Researcher: The target is SecB, a protein-export chaperone, from Pseudoalteromonas: MNIQLCDSRVQSLNISRSAEAKDTDGEIVHFATKFGFKPDLENNYFICFELVVETPCGSSVDVQYESMFYTDEIISEEFQSSPFAMINSPAIAYPFLRAYISTLLTLSGLESVVLPTINFQAMYKDHIASNN

The starting design is a 67-residue minibinder: NNYYVVMIVELTARRKREGGKIYLTLEKRITEFDKKGNPKVYEAEEDLELDEDDDVDAAIVQFLKDN

Structure prediction before any mutation:
């Protein structure tokens, strides 16, 4: 089975600049990946990244970034928990999110934050194996 | 588009520099949904104290491998 990234969209973006009441030495990165499928198991699925970054100066960025994938075969229930869906899809899409965020922060005059390197195989592997 | 979510994987990294150290709190949460939409949640959390020259990305990678 082959998968192809077809489209990426910013579903929502919120940028707020803080007053000066924040801990300037700390930062928070919250990263979430959501896997979405159609009820009728067609040839498309999506990966939604949610990224929330709080900078040491107290500014924040909240992004929901959705990537749509096409499959050359009908998606089965087995595919939904497969390494293709859980590892390869986010691994293909994540570099685009990293590039988007880097550019966004720079062009927005915000403090640069480097997103962590994510090994999606490590992040999901034990969980995929535990599905019955 | 009518999509349903089958899985959510979350990573939170809080980092604070203080006194020549890096204090790192890592949280991982995986939420799986069955066919009826019932959630099953797995969680892990670790607090780390690192030296300023330690590799924070490597620590995050190790946390994800261990949990």
């Amino acid at each position: 089975m082959n998968i192809q990234l077809c489209d990426s969209r910013v579903q929502s973006l919120n940028i707020s600049r803080s007053a000066e009441a924040k801990d300037t030495d700390g930062e928070i990165v919250h990263f979430a990946t959501k896997f979405g499928f159609k009820p009728d198991l067609e040839n498309n699925y999506f990966i939604c990244f949610e990224l929330v970054v709080e900078t040491p100066c107290g500014s924040s960025v909240d992004v929901q970034y959705e990537s749509m994938f096409y499959t050359d075969e009908i998606i089965s229930e087995e595919f939904q928990s497969s390494p293709f869906a859980m590892i390869n899809s986010p691994a293909i899409a994540y570099p685009f999110l990293r590039a988007y965020i880097s550019t966004l922060l720079t062009l927005s005059g915000l403090e640069s934050v480097v997103l962590p390197t994510i090994n999606f195989q490590a992040m999901y592997k034990d969980h995929i194996a535990s599905n019955n | 588009n009518n999509y349903y979510v089958v899985m959510i994987v979350e990573l939170t990294a809080r980092r604070k520099r203080e006194g020549g150290k890096i204090y790192l709190t890592l949280e991982k949460r995986i939420t799986e949904f069955d066919k009826k939409g019932n959630p099953k949640v797995y969680e892990a959390e670790e607090d780390l104290e690192l030296d300023e020259d330690d590799d924070v990305d490597a620590a995050i990678v190790q946390f994800l491998k261990d949990n």

How does it sit?

Modeller: All structures and outcomes here are computed predictions rather than measurements. The binder's first strand pairs with a target strand through backbone hydrogen bonds, running from binder Y4 opposite target F37 to binder R15 opposite target E27. The binder's second strand and helix rest against a target helix around M123.

Researcher: What happens with Y3V, D57G and L64M?

Modeller: Loop residue Y3 lies against target F37, K38 and F46. In the binder's helix, D57 grazes target P116 and T117, and L64 meets target M123. The variant scores below the starting design. V3 touches target G36 and K38 but neither phenylalanine, G57 has no lasting contact, and M64 keeps its partner. Lost aromatic packing or a helix loosened by glycine could be responsible.

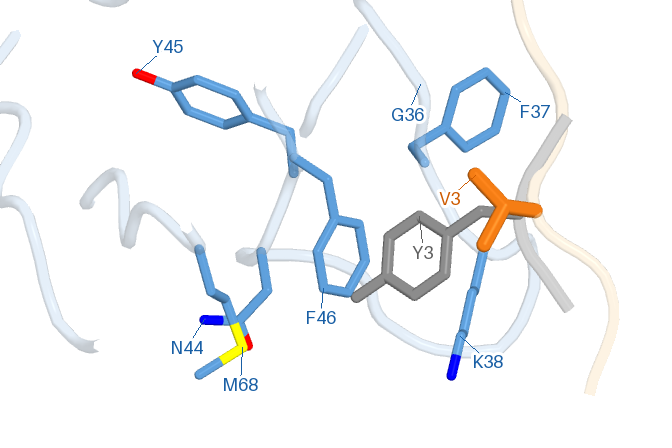
Y3V near target F37, K38 and F46, with the old side chain gray, the new one orange and target residues blue. In every panel, a dashed line is a polar contact in that particular model; the discussion ignores those that don't recur across predictions.

Researcher: And E10D, L11M and V61F?

Modeller: On the first strand, E10 contacts target H30 and A32, and L11 contacts target M123. Helix residue V61 brushes target T117. The combination is predicted to destabilize the complex. M11 now meets target F31 and F61 meets target N119, while the shorter D10 hardly reaches its partners. That shortening may contribute, though it is not tested alone.

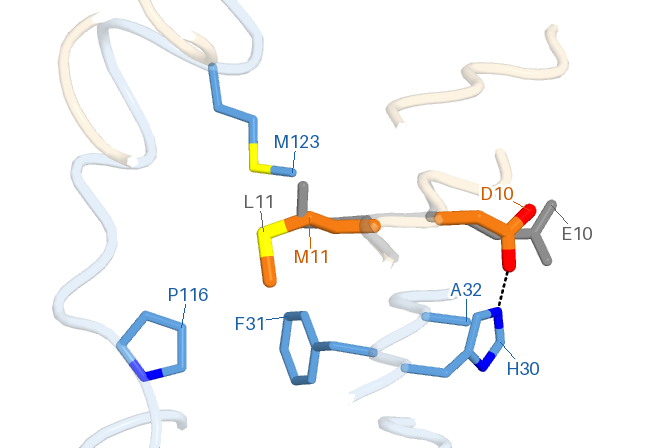
L11M and E10D beside target H30, F31, A32 and M123.

Researcher: What about L11H alone?

Modeller: Replacing this leucine, which touches target M123, is predicted to be beneficial, and the variant becomes the current lead. H11 keeps the backbone bond to target F31 and now rests against that residue instead. Contact between the rings may help, although methionine also reaches target F31, so the explanation is tentative.

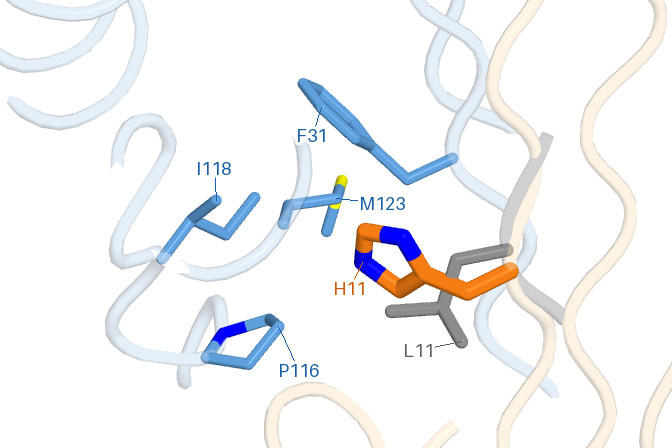
L11H among target F31, P116, I118 and M123.

Researcher: How does E10Q fare on that background?

Modeller: E10 sits against target H30 and A32, and swapping its acid for an amide gives a large predicted loss. Q10 keeps both contacts, but binder R15 loses its backbone bond to target E27. Since glutamine is nearly the same size, the negative charge may be what matters.

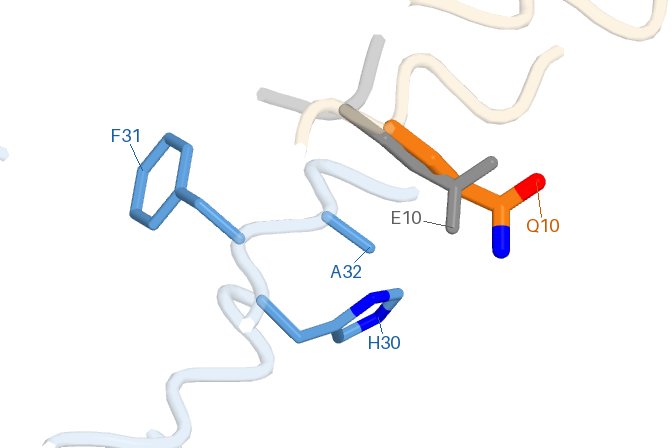
E10Q beside target H30, F31 and A32.

Researcher: What do V6L, K28F and K35L do?

Modeller: V6 pairs with target F35 and nestles against it and F37. K28, on the second strand, touches target M123, and loop residue K35 touches target E77. This variant scores far below the current lead. It cannot be placed reliably on the target, so contacts cannot explain the result.

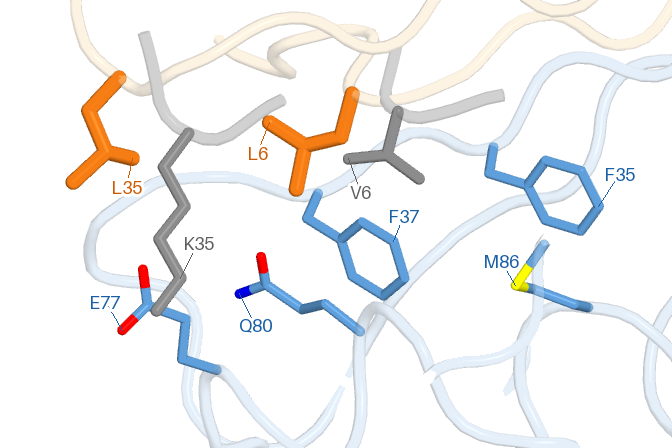
V6L and K35L with target F35, F37 and E77.

Researcher: And E10Y?

Modeller: Again the glutamate against target H30 and A32 is replaced, and the mutation is predicted to be strongly deleterious. Y10 hydrogen-bonds to target H30 but loses the packing on both residues. A neutral ring apparently cannot stand in for the carboxylate.

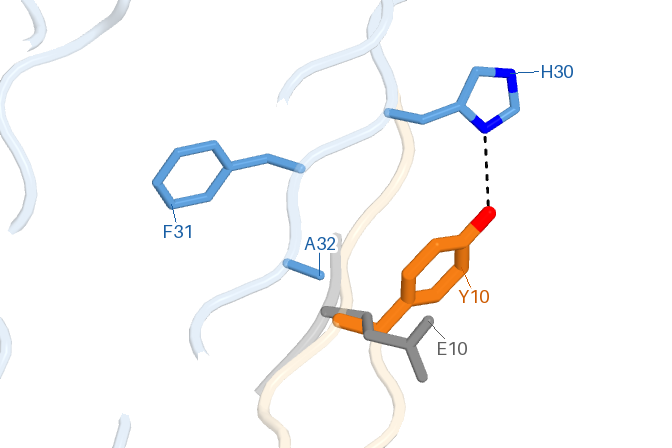
E10Y beside target H30, F31 and A32.

Researcher: What about A13Y, R14H and I30V?

Modeller: On the first strand, A13 pairs with target V29 and R14 leans on target I28. On the second, I30 contacts target H127. The result is a predicted loss. Y13 adds packing with target V29 and H14 with target G26, but V30 loses steady contact, H11 stops packing against target F31, and K28 leaves target M123. Those losses may outweigh the additions.

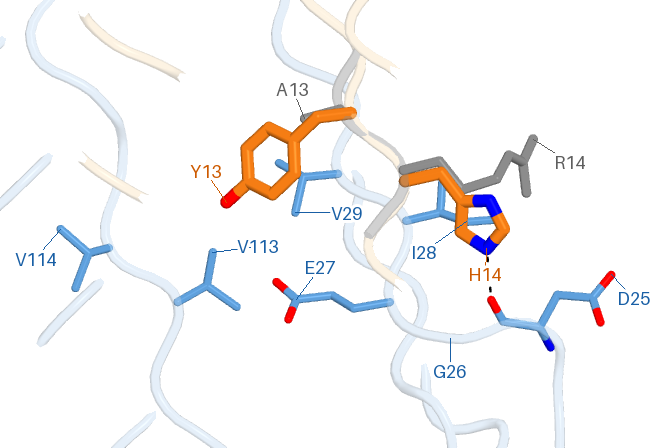
A13Y and R14H near target G26, I28 and V29.

Researcher: What does T12I do?

Modeller: T12, on the first strand, hydrogen-bonds to target H30. The variant scores below the current lead. Isoleucine touches that histidine but has no hydroxyl to bond with it, which is the likely cost, even though binder E10 picks up a hydrogen bond there.

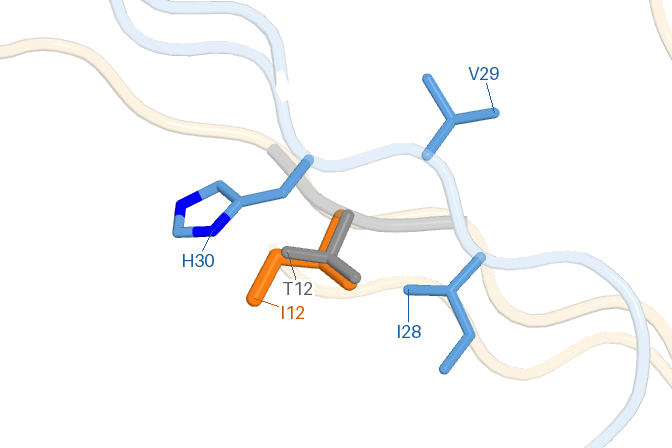
T12I beside target I28, V29 and H30.

Researcher: And H11L with K28L and E32L?

Modeller: H11 rests on target F31 and K28 on target M123, while second-strand E32 skims target H127. Together the mutations are predicted to destabilize the complex. The binder shifts: L11 still meets target F31 and L32 reaches target M123 and H127, but L28 has no stable partner and E10 loses its packing. With that rearrangement, no single cause stands out.

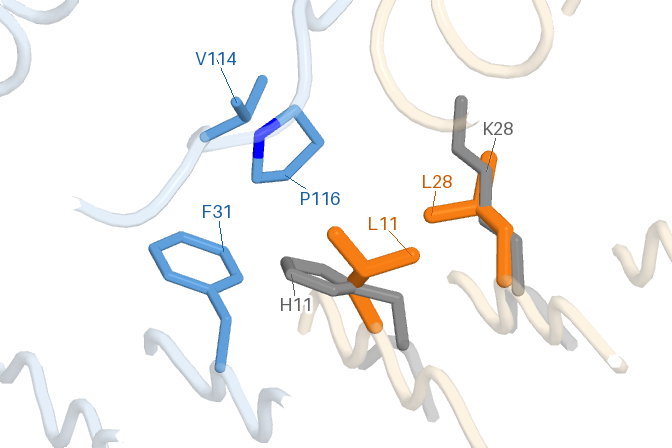
H11L and K28L near target F31, V114 and P116, with the old binder laid onto the new pose.

Researcher: How about T12Y?

Modeller: This replaces the threonine bonded to target H30, and brings a large predicted loss. Y12 lies against the histidine without a hydrogen bond, and binder R15 unpairs from target E27. Tyrosine's hydroxyl probably sits too far out, and its bulk may disturb the strand.

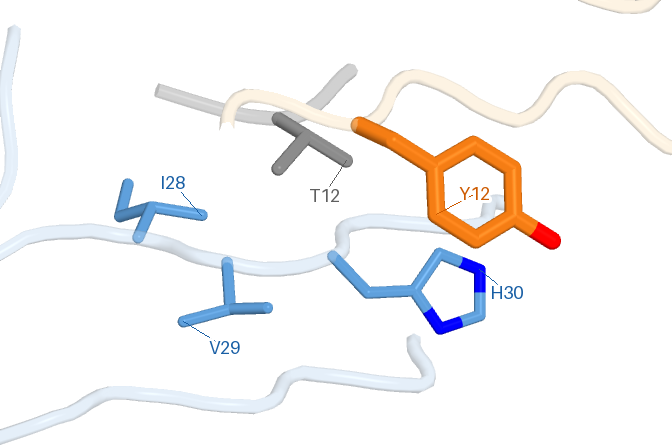
T12Y beside target I28, V29 and H30.

Researcher: And K35R?

Modeller: K35 touches target E77 from its loop. The mutation is predicted to be neutral, so the current lead keeps lysine. R35 forms a salt bridge with target E77, while binder K28 leaves target M123. Either positive side chain seems to suit this acidic neighbour.

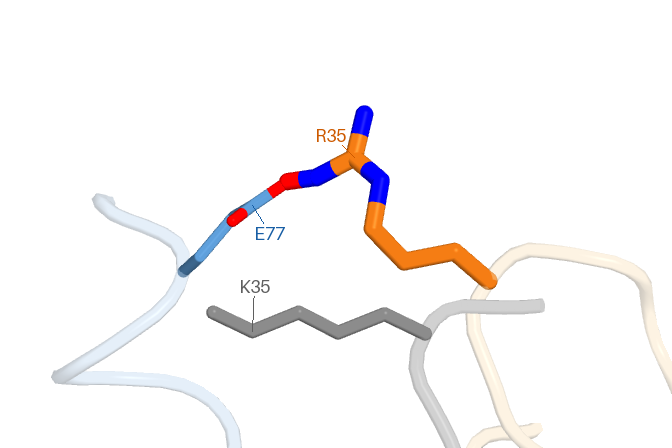
K35R beside target E77.

Researcher: What happens with V9Q, R15T and K16Y?

Modeller: All lie on the first strand. V9 pairs with target T33 and touches target M123, R15 pairs with target E27, and K16 contacts target D25. The set is predicted to stabilize the complex and joins L11H in the current lead. Those contacts all persist, and Q9 also reaches target F35. Its longer side chain may fill that space better, but the gain cannot be assigned to one mutation.

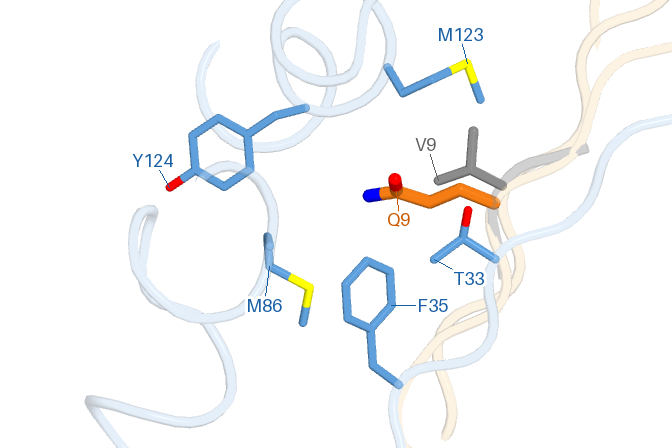
V9Q among target T33, F35, M86 and M123.

Researcher: What does A13Q do from there?

Modeller: A13 engages target V29 through its backbone. The mutation is predicted to be deleterious. Q13 keeps that bond and adds nothing, so the contacts leave the loss unexplained.

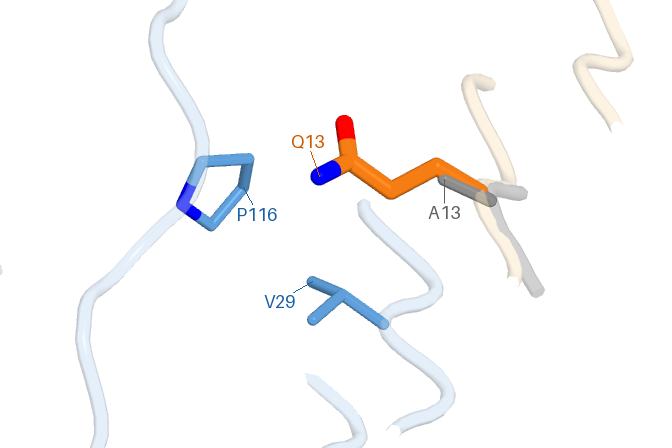
A13Q near target V29 and P116.

Researcher: And K28I?

Modeller: In the current lead, K28 lies along target M123 and forms a salt bridge with target D126. The variant scores far below it. Isoleucine keeps the methionine contact but loses the bridge, and binder T12 loses its bond to target H30. Lysine probably suits this spot by offering both a nonpolar stem and a charged tip.

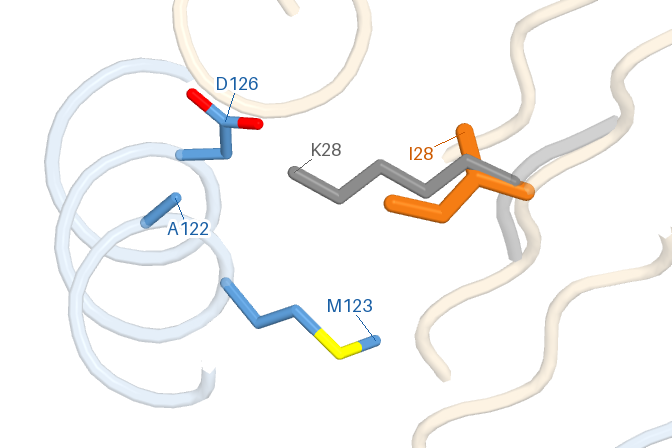
K28I beside target A122, M123 and D126.

Researcher: What about Y4V, E10Y and K65Q?

Modeller: Y4 pairs with target F37, covers target F37, K38 and P39, and hydrogen-bonds to target Q80. E10 now bonds to target H30 alongside its usual packing, and helix residue K65 touches target A122. The predicted loss is large, and no dependable binding arrangement emerges. E10Y is already costly alone, and removing the Y4 ring may add to that.

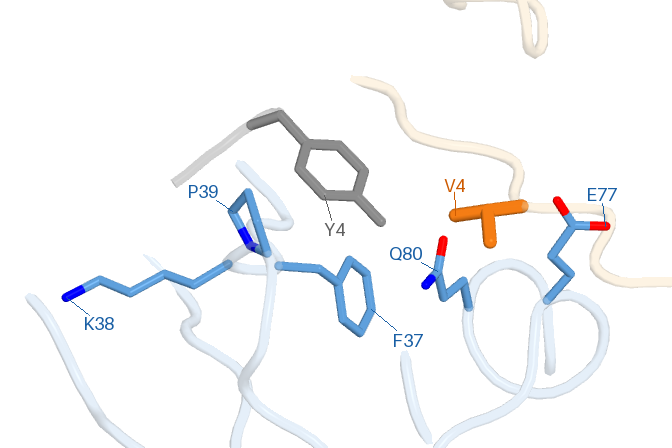
Y4V near target F37, K38, P39 and Q80, with the variant laid onto the earlier design's pose.

Researcher: How do Y3N, A13Y and E32N fare?

Modeller: Y3 lies over target G36, F37 and K38, A13 pairs with target V29, and E32 hydrogen-bonds to target H127. The set is predicted to destabilize the complex greatly. N3 trades those partners for target F46, Y13 adds contacts with target E27 and V29, and N32 keeps its bond. Losing the Y3 ring is a plausible cause, though every variant enlarging A13 also scores lower.

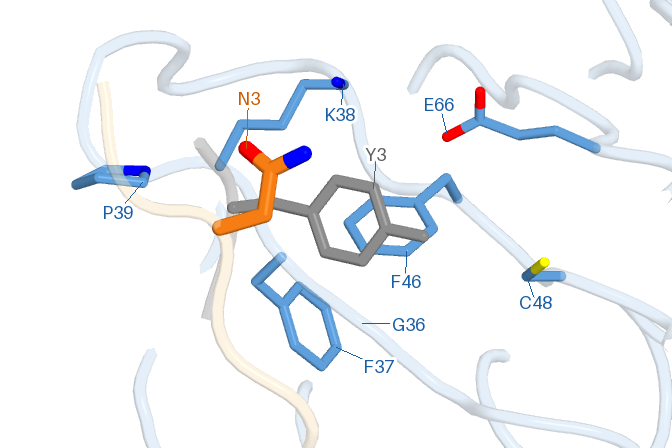
Y3N near target G36, F37, K38 and F46.

Researcher: And V5H, T12L and L64F?

Modeller: First-strand V5 lightly brushes target K34 through G36, T12 bonds to target H30, and L64 meets target M123. The variant is predicted to be strongly deleterious. H5 contacts target K34, F64 moves to target P116, and L12 touches target H30 without bonding. That missing bond echoes the other T12 replacements, though binder Q9 and H11 also lose their phenylalanine packing.

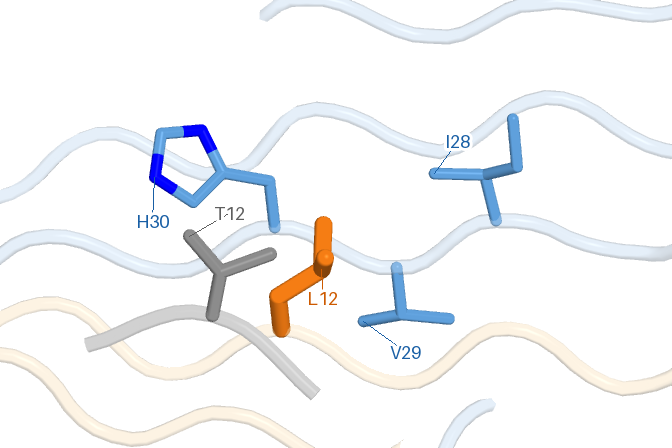
T12L beside target I28, V29 and H30.

Researcher: Which design comes out best?

Modeller: The one carrying V9Q, L11H, R15T and K16Y: NNYYVVMIQEHTARTYREGGKIYLTLEKRITEFDKKGNPKVYEAEEDLELDEDDDVDAAIVQFLKDN

It scores far above the starting design, and its interface is predicted with confidence.

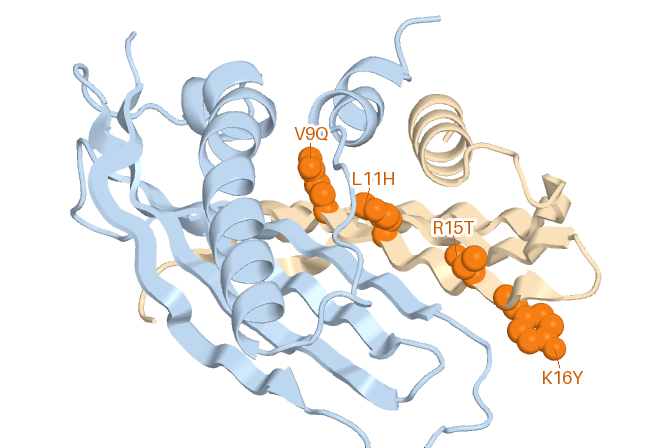
The final complex, with the target pale blue, the binder pale orange and side chains that differ from the start as orange spheres.

Researcher: So what does this target want from a binder?

Modeller: The predictions favor a strand paired along target E27 to F37. On that strand they favor histidine at 11 against target F31, and glutamate at 10 and threonine at 12, both bonded to target H30. Beside it, they favor lysine at 28, spanning target M123 and D126, and accept lysine or arginine at 35, near target E77.

Evidence from combined mutations is less direct, but supports keeping binder Y3, Y4, V6 and L64 for packing, and taking Q9, T15 and Y16 as a set. The predictions argue against neutralizing binder E10 or K28, or enlarging T12 or A13. At positions 10, 12 and 28, a side chain that still touches the target but lacks the charge or the short polar group scores lower.